Interviewer: The target is the extracellular endo-alpha-(1->5)-L-arabinanase C-terminal domain-containing protein from Flavobacteriaceae.

Target sequence: MKKFTFVCIFLGFASQAFAQLDEKQLAGSWNYIVETEQGPMTGILNFVSTEDGLSGKVTSDDGQSWVMDALEIIENNSLNFVITPQGETFKTNLIFKGKTFTGTSGPSYAPYKVSGVKARIIK

Starting minibinder: SLEMMERFMADFDEVMEEDGLTEEDLGGADLDDEGAVLAIMYSLLKEYRPEIGERMKAAMKAANQ

Backbone model:
Amino acid sequence: MKKFTFVCIFLGFASQAFAQLDEKQLAGSWNYIVETEQGPMTGILNFVSTEDGLSGKVTSDDGQSWVMDALEIIENNSLNFVITPQGETFKTNLIFKGKTFTGTSGPSYAPYKVSGVKARIIK
Amino acid sequence: SLEMMERFMADFDEVMEEDGLTEEDLGGADLDDEGAVLAIMYSLLKEYRPEIGERMKAAMKAANQ
Repeated sequence: MKKFTFVCIFLGFASQAFAQLDEKQLAGSWNYIVETEQGPMTGILNFVSTEDGLSGKVTSDDGQSWVMDALEIIENNSLNFVITPQGETFKTNLIFKGKTFTGTSGPSYAPYKVSGVKARIIK
Repeated sequence: SLEMMERFMADFDEVMEEDGLTEEDLGGADLDDEGAVLAIMYSLLKEYRPEIGERMKAAMKAANQ
């Protein structure tokens, strides 16, 4: 608590957020949590920036994975993509603030709240 | 339970101080956004205290019941 007070004064200078989301900032791994009725589902988003653009994959901690379709950066802080777990279309919209994001993912009749944070470099 | 959540918050504060994590490391996220806070807490617990991270997930599941 007291440490945060001193650091917040210093961070006022360093809290300049990115004005625009781009592929370099997305690239790498992000931890996610999806809040479902059956409890939280967790995993990793992996983004790769290539010559052909941005690609991504969702991997769940229980071992399932899905390639992101229709992956698109929207405006300067949002990301849209689609995955099809078990053949059902899950539309995903994420809003990024620096190293975190929040948003929704799921079928249009029951979107789930999703949140995430950039994964730290492997220790 | 409320007691488990209070333990998680105390452990989280300790991890942030030990790693030197700051509000900027939270990426300018609105700390009033429970989703962003949950993601950060779980991500740090997954890396440093995975057994506590599993308890956090169990508590979240029980709270939905």

Designer: All structures and binding effects here are predictions, not measurements.

Interviewer: How do the binder mutations Gly28Glu, Leu38Lys and Asn64Ala alter the interaction?

Designer: They are predicted to enhance it, giving us the current lead. On helix 2, Leu38 only grazed target Glu35, whereas Lys38 forms a salt bridge with it. Loop residue Glu28 brushes target Gln16, and Ala64 gives up a hydrogen bond to target Thr36's backbone. The new charge pair plausibly helps, but the mutations share the credit.

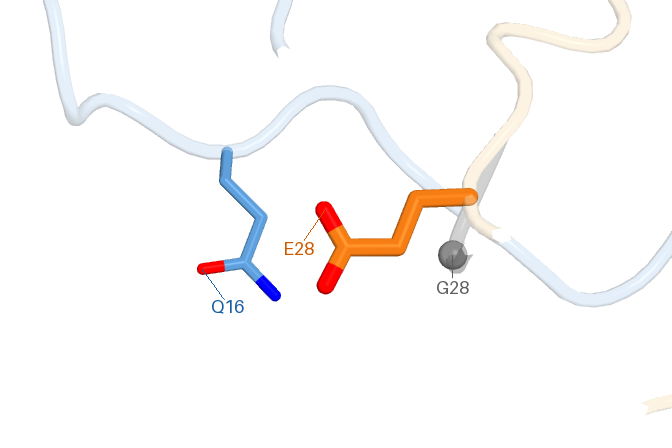
Gly28Glu near target Gln16, with the old residue gray, the new one orange and target residues blue. The close-ups each come from a single predicted structure, whose polar contacts are dashed; a bond that most other predictions lack is treated as absent in the text.

Interviewer: Do Leu31Gln, Ala39Phe and Tyr42Leu increase affinity?

Designer: No, predicted affinity falls sharply. Gln31 loses leucine's contact with target Leu11, and Leu42 keeps target Ile33 but loses Thr42. Ala39 nestled against target Ser115, Gly116 and Val117; in a shifted pose, Phe39 meets target Glu35 and Lys113. Its ring may be too bulky where helix 2 lies against that strand.

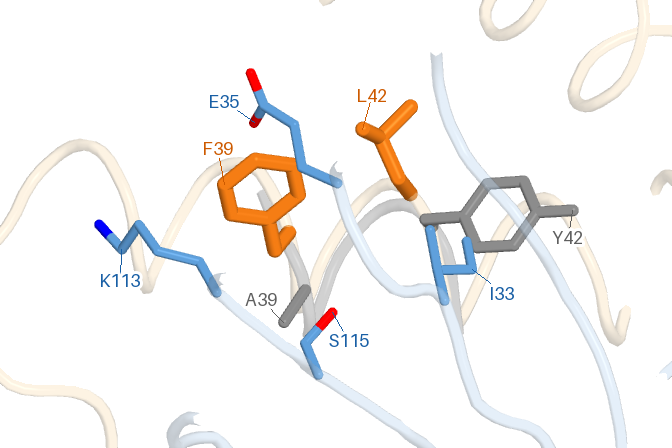
Ala39Phe and Tyr42Leu with target Ile33, Glu35, Lys113 and Ser115.

Interviewer: Is Glu23Val likely to make the binder stickier?

Designer: No, predicted binding is about the same, so the current lead stays. Neither side chain makes lasting target contact from this loop position.

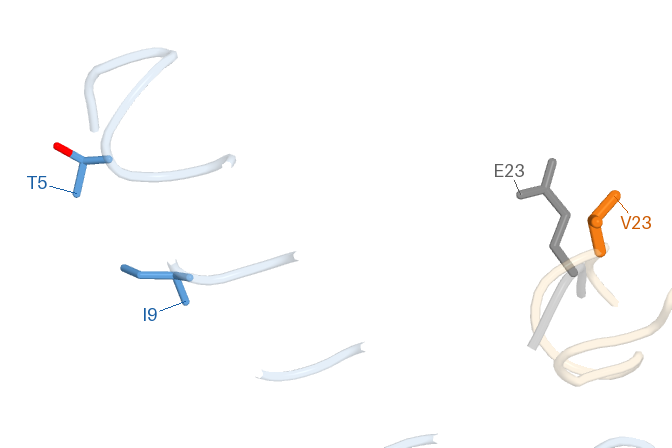
Glu23Val with target Thr5 and Ile9.

Interviewer: What is your best estimate for Asp19Asn, Leu26Tyr and Ala36Glu?

Designer: They strengthen binding, by this prediction, and all carry forward. Ala36 simply rested against target Thr100. Glu36 hydrogen-bonds to it, contacts target Thr102 and pairs with target Lys97, so a carboxylate seems suited to this polar patch. Tyr26 gains contact with target Val117, while Asn19 stays off the interface. The pose also moves, and no mutation can claim the gain alone.

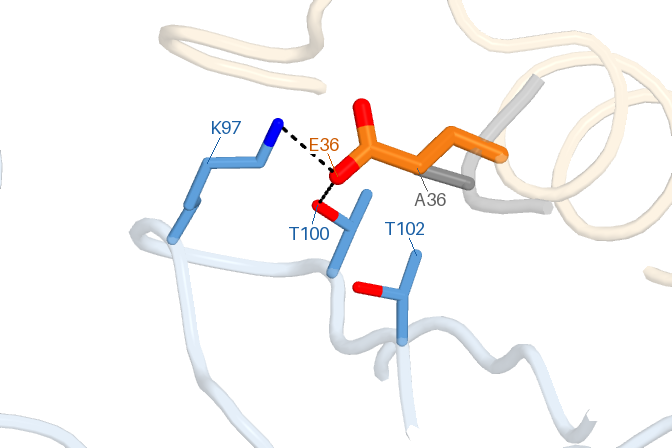
Ala36Glu with target Lys97, Thr100 and Thr102.

Interviewer: What is the net effect of Glu23Asp, Glu36Arg and Ile40Thr on the current lead?

Designer: A large predicted loss in binding. Arg36 loses all of glutamate's contacts, perhaps repelled by target Lys97. Smaller, polar Thr40 gives up isoleucine's packing against target Thr100 and Val117. The binder shifts, with Asp23 only skimming the target's tail.

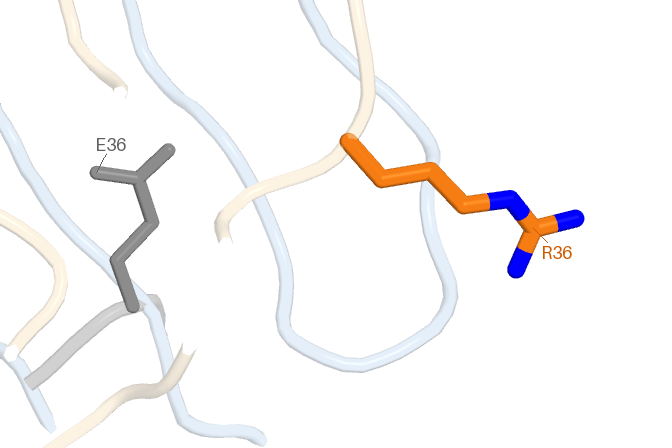
The binder's Glu36Arg mutation.

Interviewer: How do Asp25Ala, Lys46Arg and Lys61Arg change the interaction?

Designer: The modelled interaction is greatly diminished. Ala25 loses a salt bridge to target Arg120 and a backbone hydrogen bond to target Lys99. Arg46 still pairs with target Asp61 and adds packing against target Ile44, but drops the hydrogen bond to target Asn31. Arg61 keeps lysine's contact with target Gly39. The lost polar links may explain the decline.

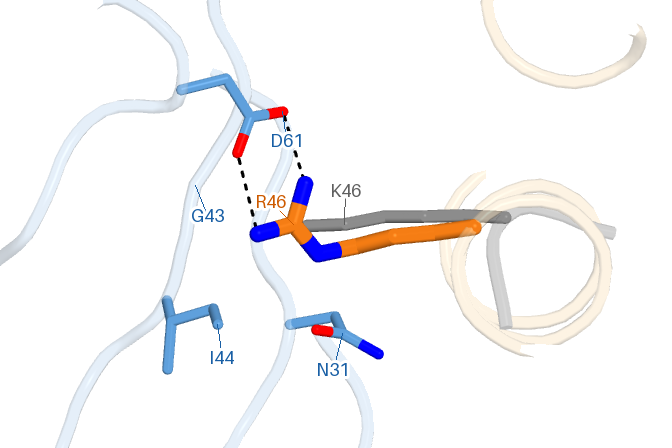
Lys46Arg with target Asn31, Gly43, Ile44 and Asp61.

Interviewer: Are Glu47Lys, Lys57Ser and Ala64Met a gain in affinity?

Designer: No, computed affinity drops steeply. The variant cannot be placed reliably, so only the old contacts offer clues. Glu47 hydrogen-bonded to target Asn31 and the backbone of target Arg120 and Ile121, and lysine cannot replace it as an acceptor. Serine may be too short to keep Lys57's bond to target Thr42. Ala64 had little contact to lose.

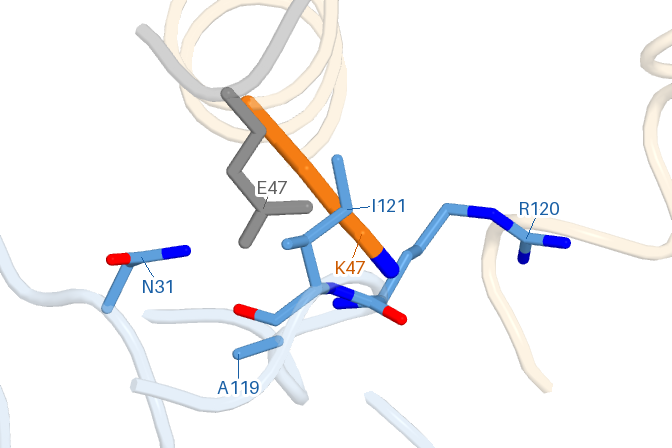
Glu47Lys overlaid on the earlier pose, with target Asn31, Ala119, Arg120 and Ile121.

Interviewer: Would Met16Ile, Glu23Asp and Lys38Met make it stickier?

Designer: No, it is expected to be much less sticky. Positions 16 and 23 have no stable target contact before or after, while neutral Met38 loses the salt bridge to target Glu35. That is the clearest loss, though it may not explain so large a drop.

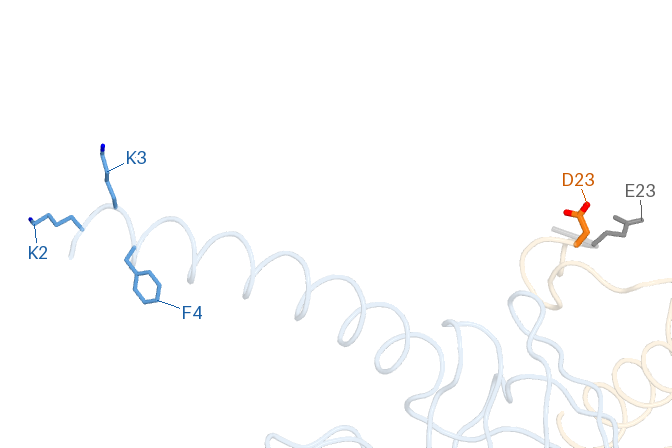
Glu23Asp with target Lys2, Lys3 and Phe4.

Interviewer: Does Asp33Phe strengthen, weaken or preserve binding?

Designer: It weakens it, by this prediction. Loop residue Asp33 lightly touched target Thr102 and Lys113, and phenylalanine finds no lasting partner. Binder Glu36 also loses its bridge to target Lys97. An acid probably suits these lysine-rich surroundings better than a hydrophobic ring.

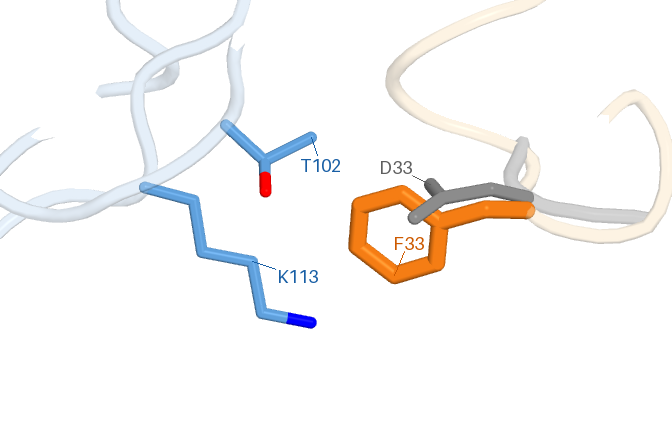
Asp33Phe with target Thr102 and Lys113.

Interviewer: What is the net result of Ala39His, Lys57Tyr and Lys61Leu?

Designer: A large loss in predicted binding, with no dependable bound arrangement. Histidine may crowd target Ser115 and Gly116, where alanine fitted, echoing Ala39Phe. On helix 3, Lys57's hydrogen bond to target Thr42 and Lys61's contact with target Gly39 are also at stake, so the cause is uncertain.

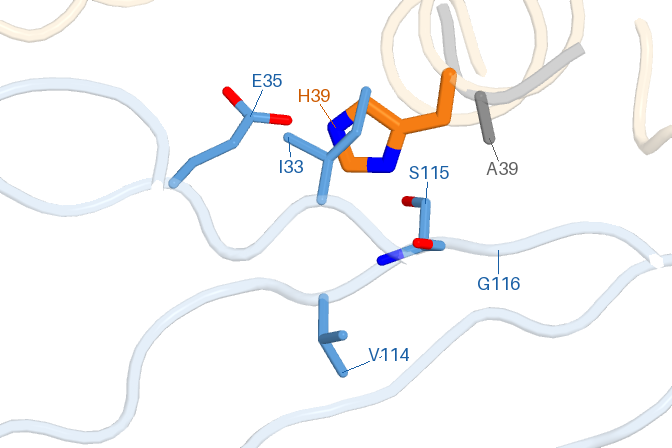
Ala39His overlaid on the earlier pose, with target Ile33, Glu35, Ser115 and Gly116.

Interviewer: What do Tyr26Leu, Glu28Gly and Arg55Lys do to the interaction?

Designer: They are predicted to diminish it. Leu26 lacks tyrosine's packing against target Val117. Position 28 goes from no stable contact to grazing target Lys97, and position 55 stays off the interface. Losing the ring could matter, as could glycine loosening the loop.

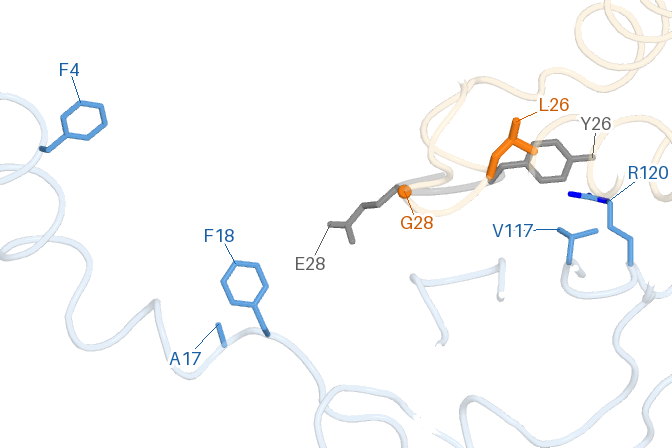
Tyr26Leu and Glu28Gly with target Phe4, Ala17, Phe18, Val117 and Arg120.

Interviewer: Does affinity rise with Asp32Asn, Gly35Gln and Tyr42Thr?

Designer: No, modelled affinity is far lower. Tyr42 lay against target Ile33 and Thr42 and hydrogen-bonded to target Asp61; the shorter threonine hardly reaches Ile33. Gln35 gains contacts with target Lys113 and Ser115, and position 32 remains unengaged. Alongside Tyr42Leu, this suggests the ring matters, though neither trial isolates it.

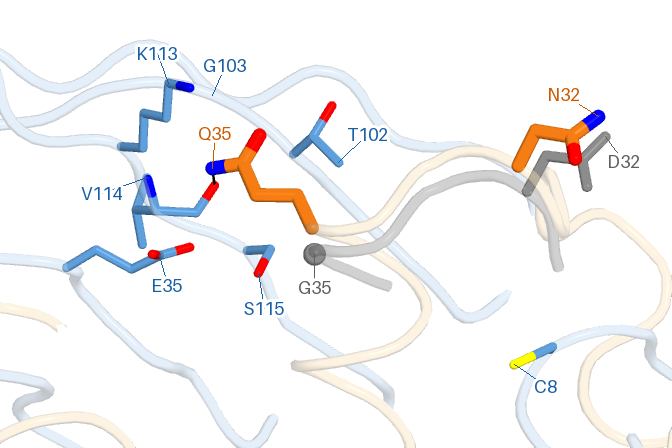
Gly35Gln and Asp32Asn with target residues including Glu35, Thr102, Lys113 and Ser115.

Interviewer: Is the binder likely to be stickier with Asp30Glu?

Designer: No, it is predicted to be about as sticky, and Asp30 stays. The longer acid trades a salt bridge with target Lys97 for a backbone hydrogen bond. Binder Asp32 picks up the bridge, so neighboring loop acids may cover for each other.

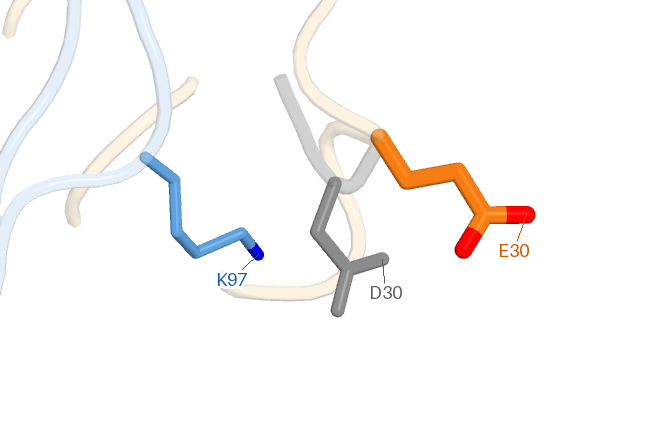
Asp30Glu with target Lys97.

Interviewer: What is your estimate for Gly27Ala?

Designer: It greatly strengthens predicted binding and joins the current lead. Glycine had no stable contact, and alanine only brushes target Leu11. Nearby, binder Thr22 gains a backbone hydrogen bond to target Arg120, and binder Asp25 swaps its backbone bond to target Lys99 for a salt bridge. Yet Tyr26 leaves target Val117 and Lys38 loses target Glu35, so neither contact looks essential. Alanine may restrict the loop to a useful shape; its own contact does not explain the gain.

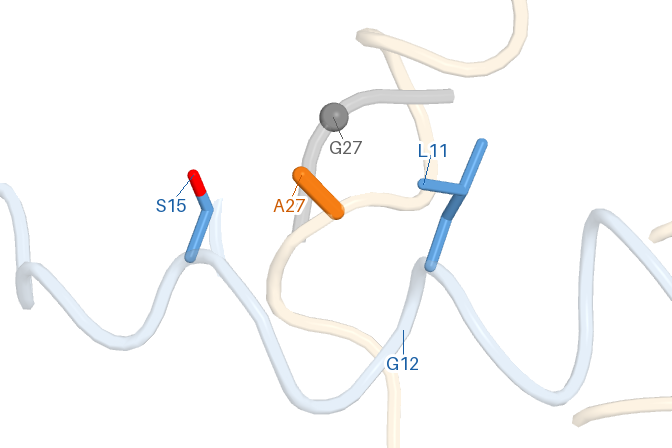
Gly27Ala with target Leu11, Gly12 and Ser15.

Interviewer: What is the net effect of Glu36Ala, Ile40Arg and Lys57Ala?

Designer: A large computed loss in binding, and the binder's placement becomes uncertain. The alanines remove the groups that bonded to target Lys97, Thr100 and Thr42. Arginine puts a long, charged side chain where isoleucine met target Thr100 and Val117. Any of these could contribute.

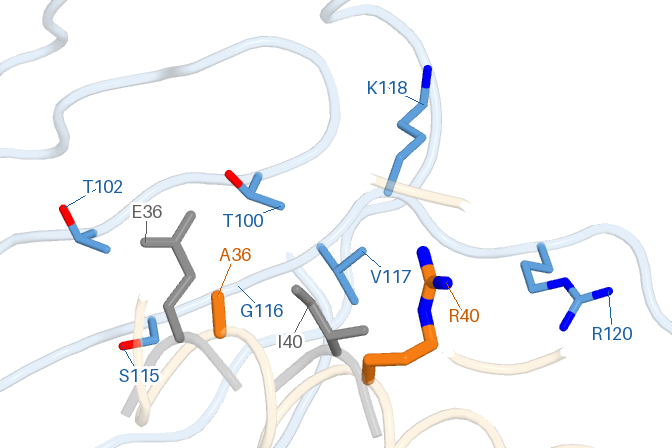
Glu36Ala and Ile40Arg overlaid on the earlier pose, with target residues including Thr100, Thr102 and Val117.

Interviewer: How do Glu23Gln, Ala29Leu and Asp33Ser alter the interaction?

Designer: The predicted interaction is much diminished. Gln23 and Leu29 replace glancing contacts with packing against target Val7 and Ile121, respectively, but Ser33 loses aspartate's salt bridge to target Lys113. The pose shifts, and binder Leu21 and Thr22 release target Arg120. The new packing apparently cannot make up for the rearranged loop.

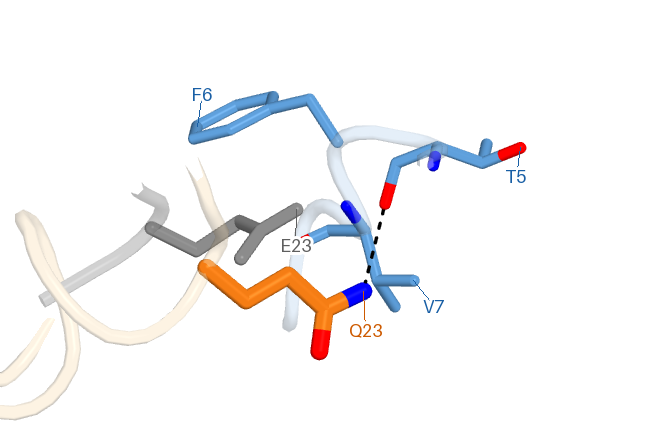
Glu23Gln with target Thr5, Phe6 and Val7.

Interviewer: Which design comes out best overall?

Designer: The one carrying Asp19Asn, Leu26Tyr, Gly27Ala, Gly28Glu, Ala36Glu, Leu38Lys and Asn64Ala. It is predicted to bind far better than the start, with a confidently modelled interface.

Final sequence: SLEMMERFMADFDEVMEENGLTEEDYAEADLDDEGEVKAIMYSLLKEYRPEIGERMKAAMKAAAQ

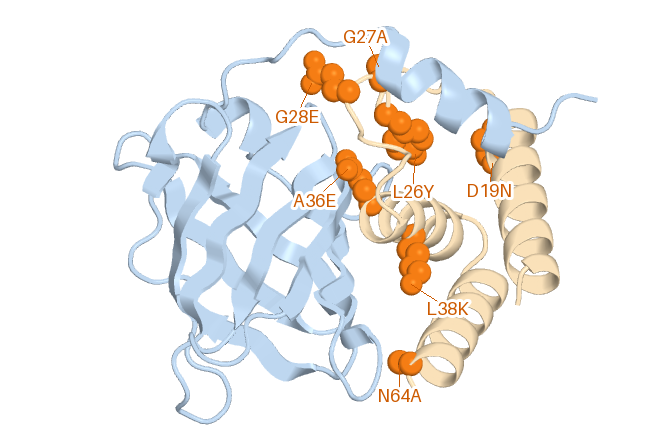
The final complex, with the target pale blue, the binder pale orange and side chains that differ from the start as orange spheres.

Interviewer: What does this target want from a binder?

Designer: The predictions favor helix 2 fitting closely against the target's strands: small Ala39 over target Ser115 and Gly116, hydrophobic Ile40 against target Val117, and aromatic Tyr42 on target Ile33 and Thr42.

Around that core, they favor matched polar partners: Glu36 for target Lys97 and Thr100, Ser43 and Lys46 for target Asn31, Lys46 also for target Asp61, Glu47 for the backbone of the target's tail, and Lys57 for target Thr42. The loop before helix 2 does best with alanine at 27 and acids at 25 and 33, facing target Lys99, Arg120 and Lys113.

They argue against bulk at 39, polar replacements at 40, smaller residues at 42, charge reversal at 36 or 47, and replacing Lys57. Those warnings come from combined mutations, so they are less certain than the preferences isolated at 27 and 33.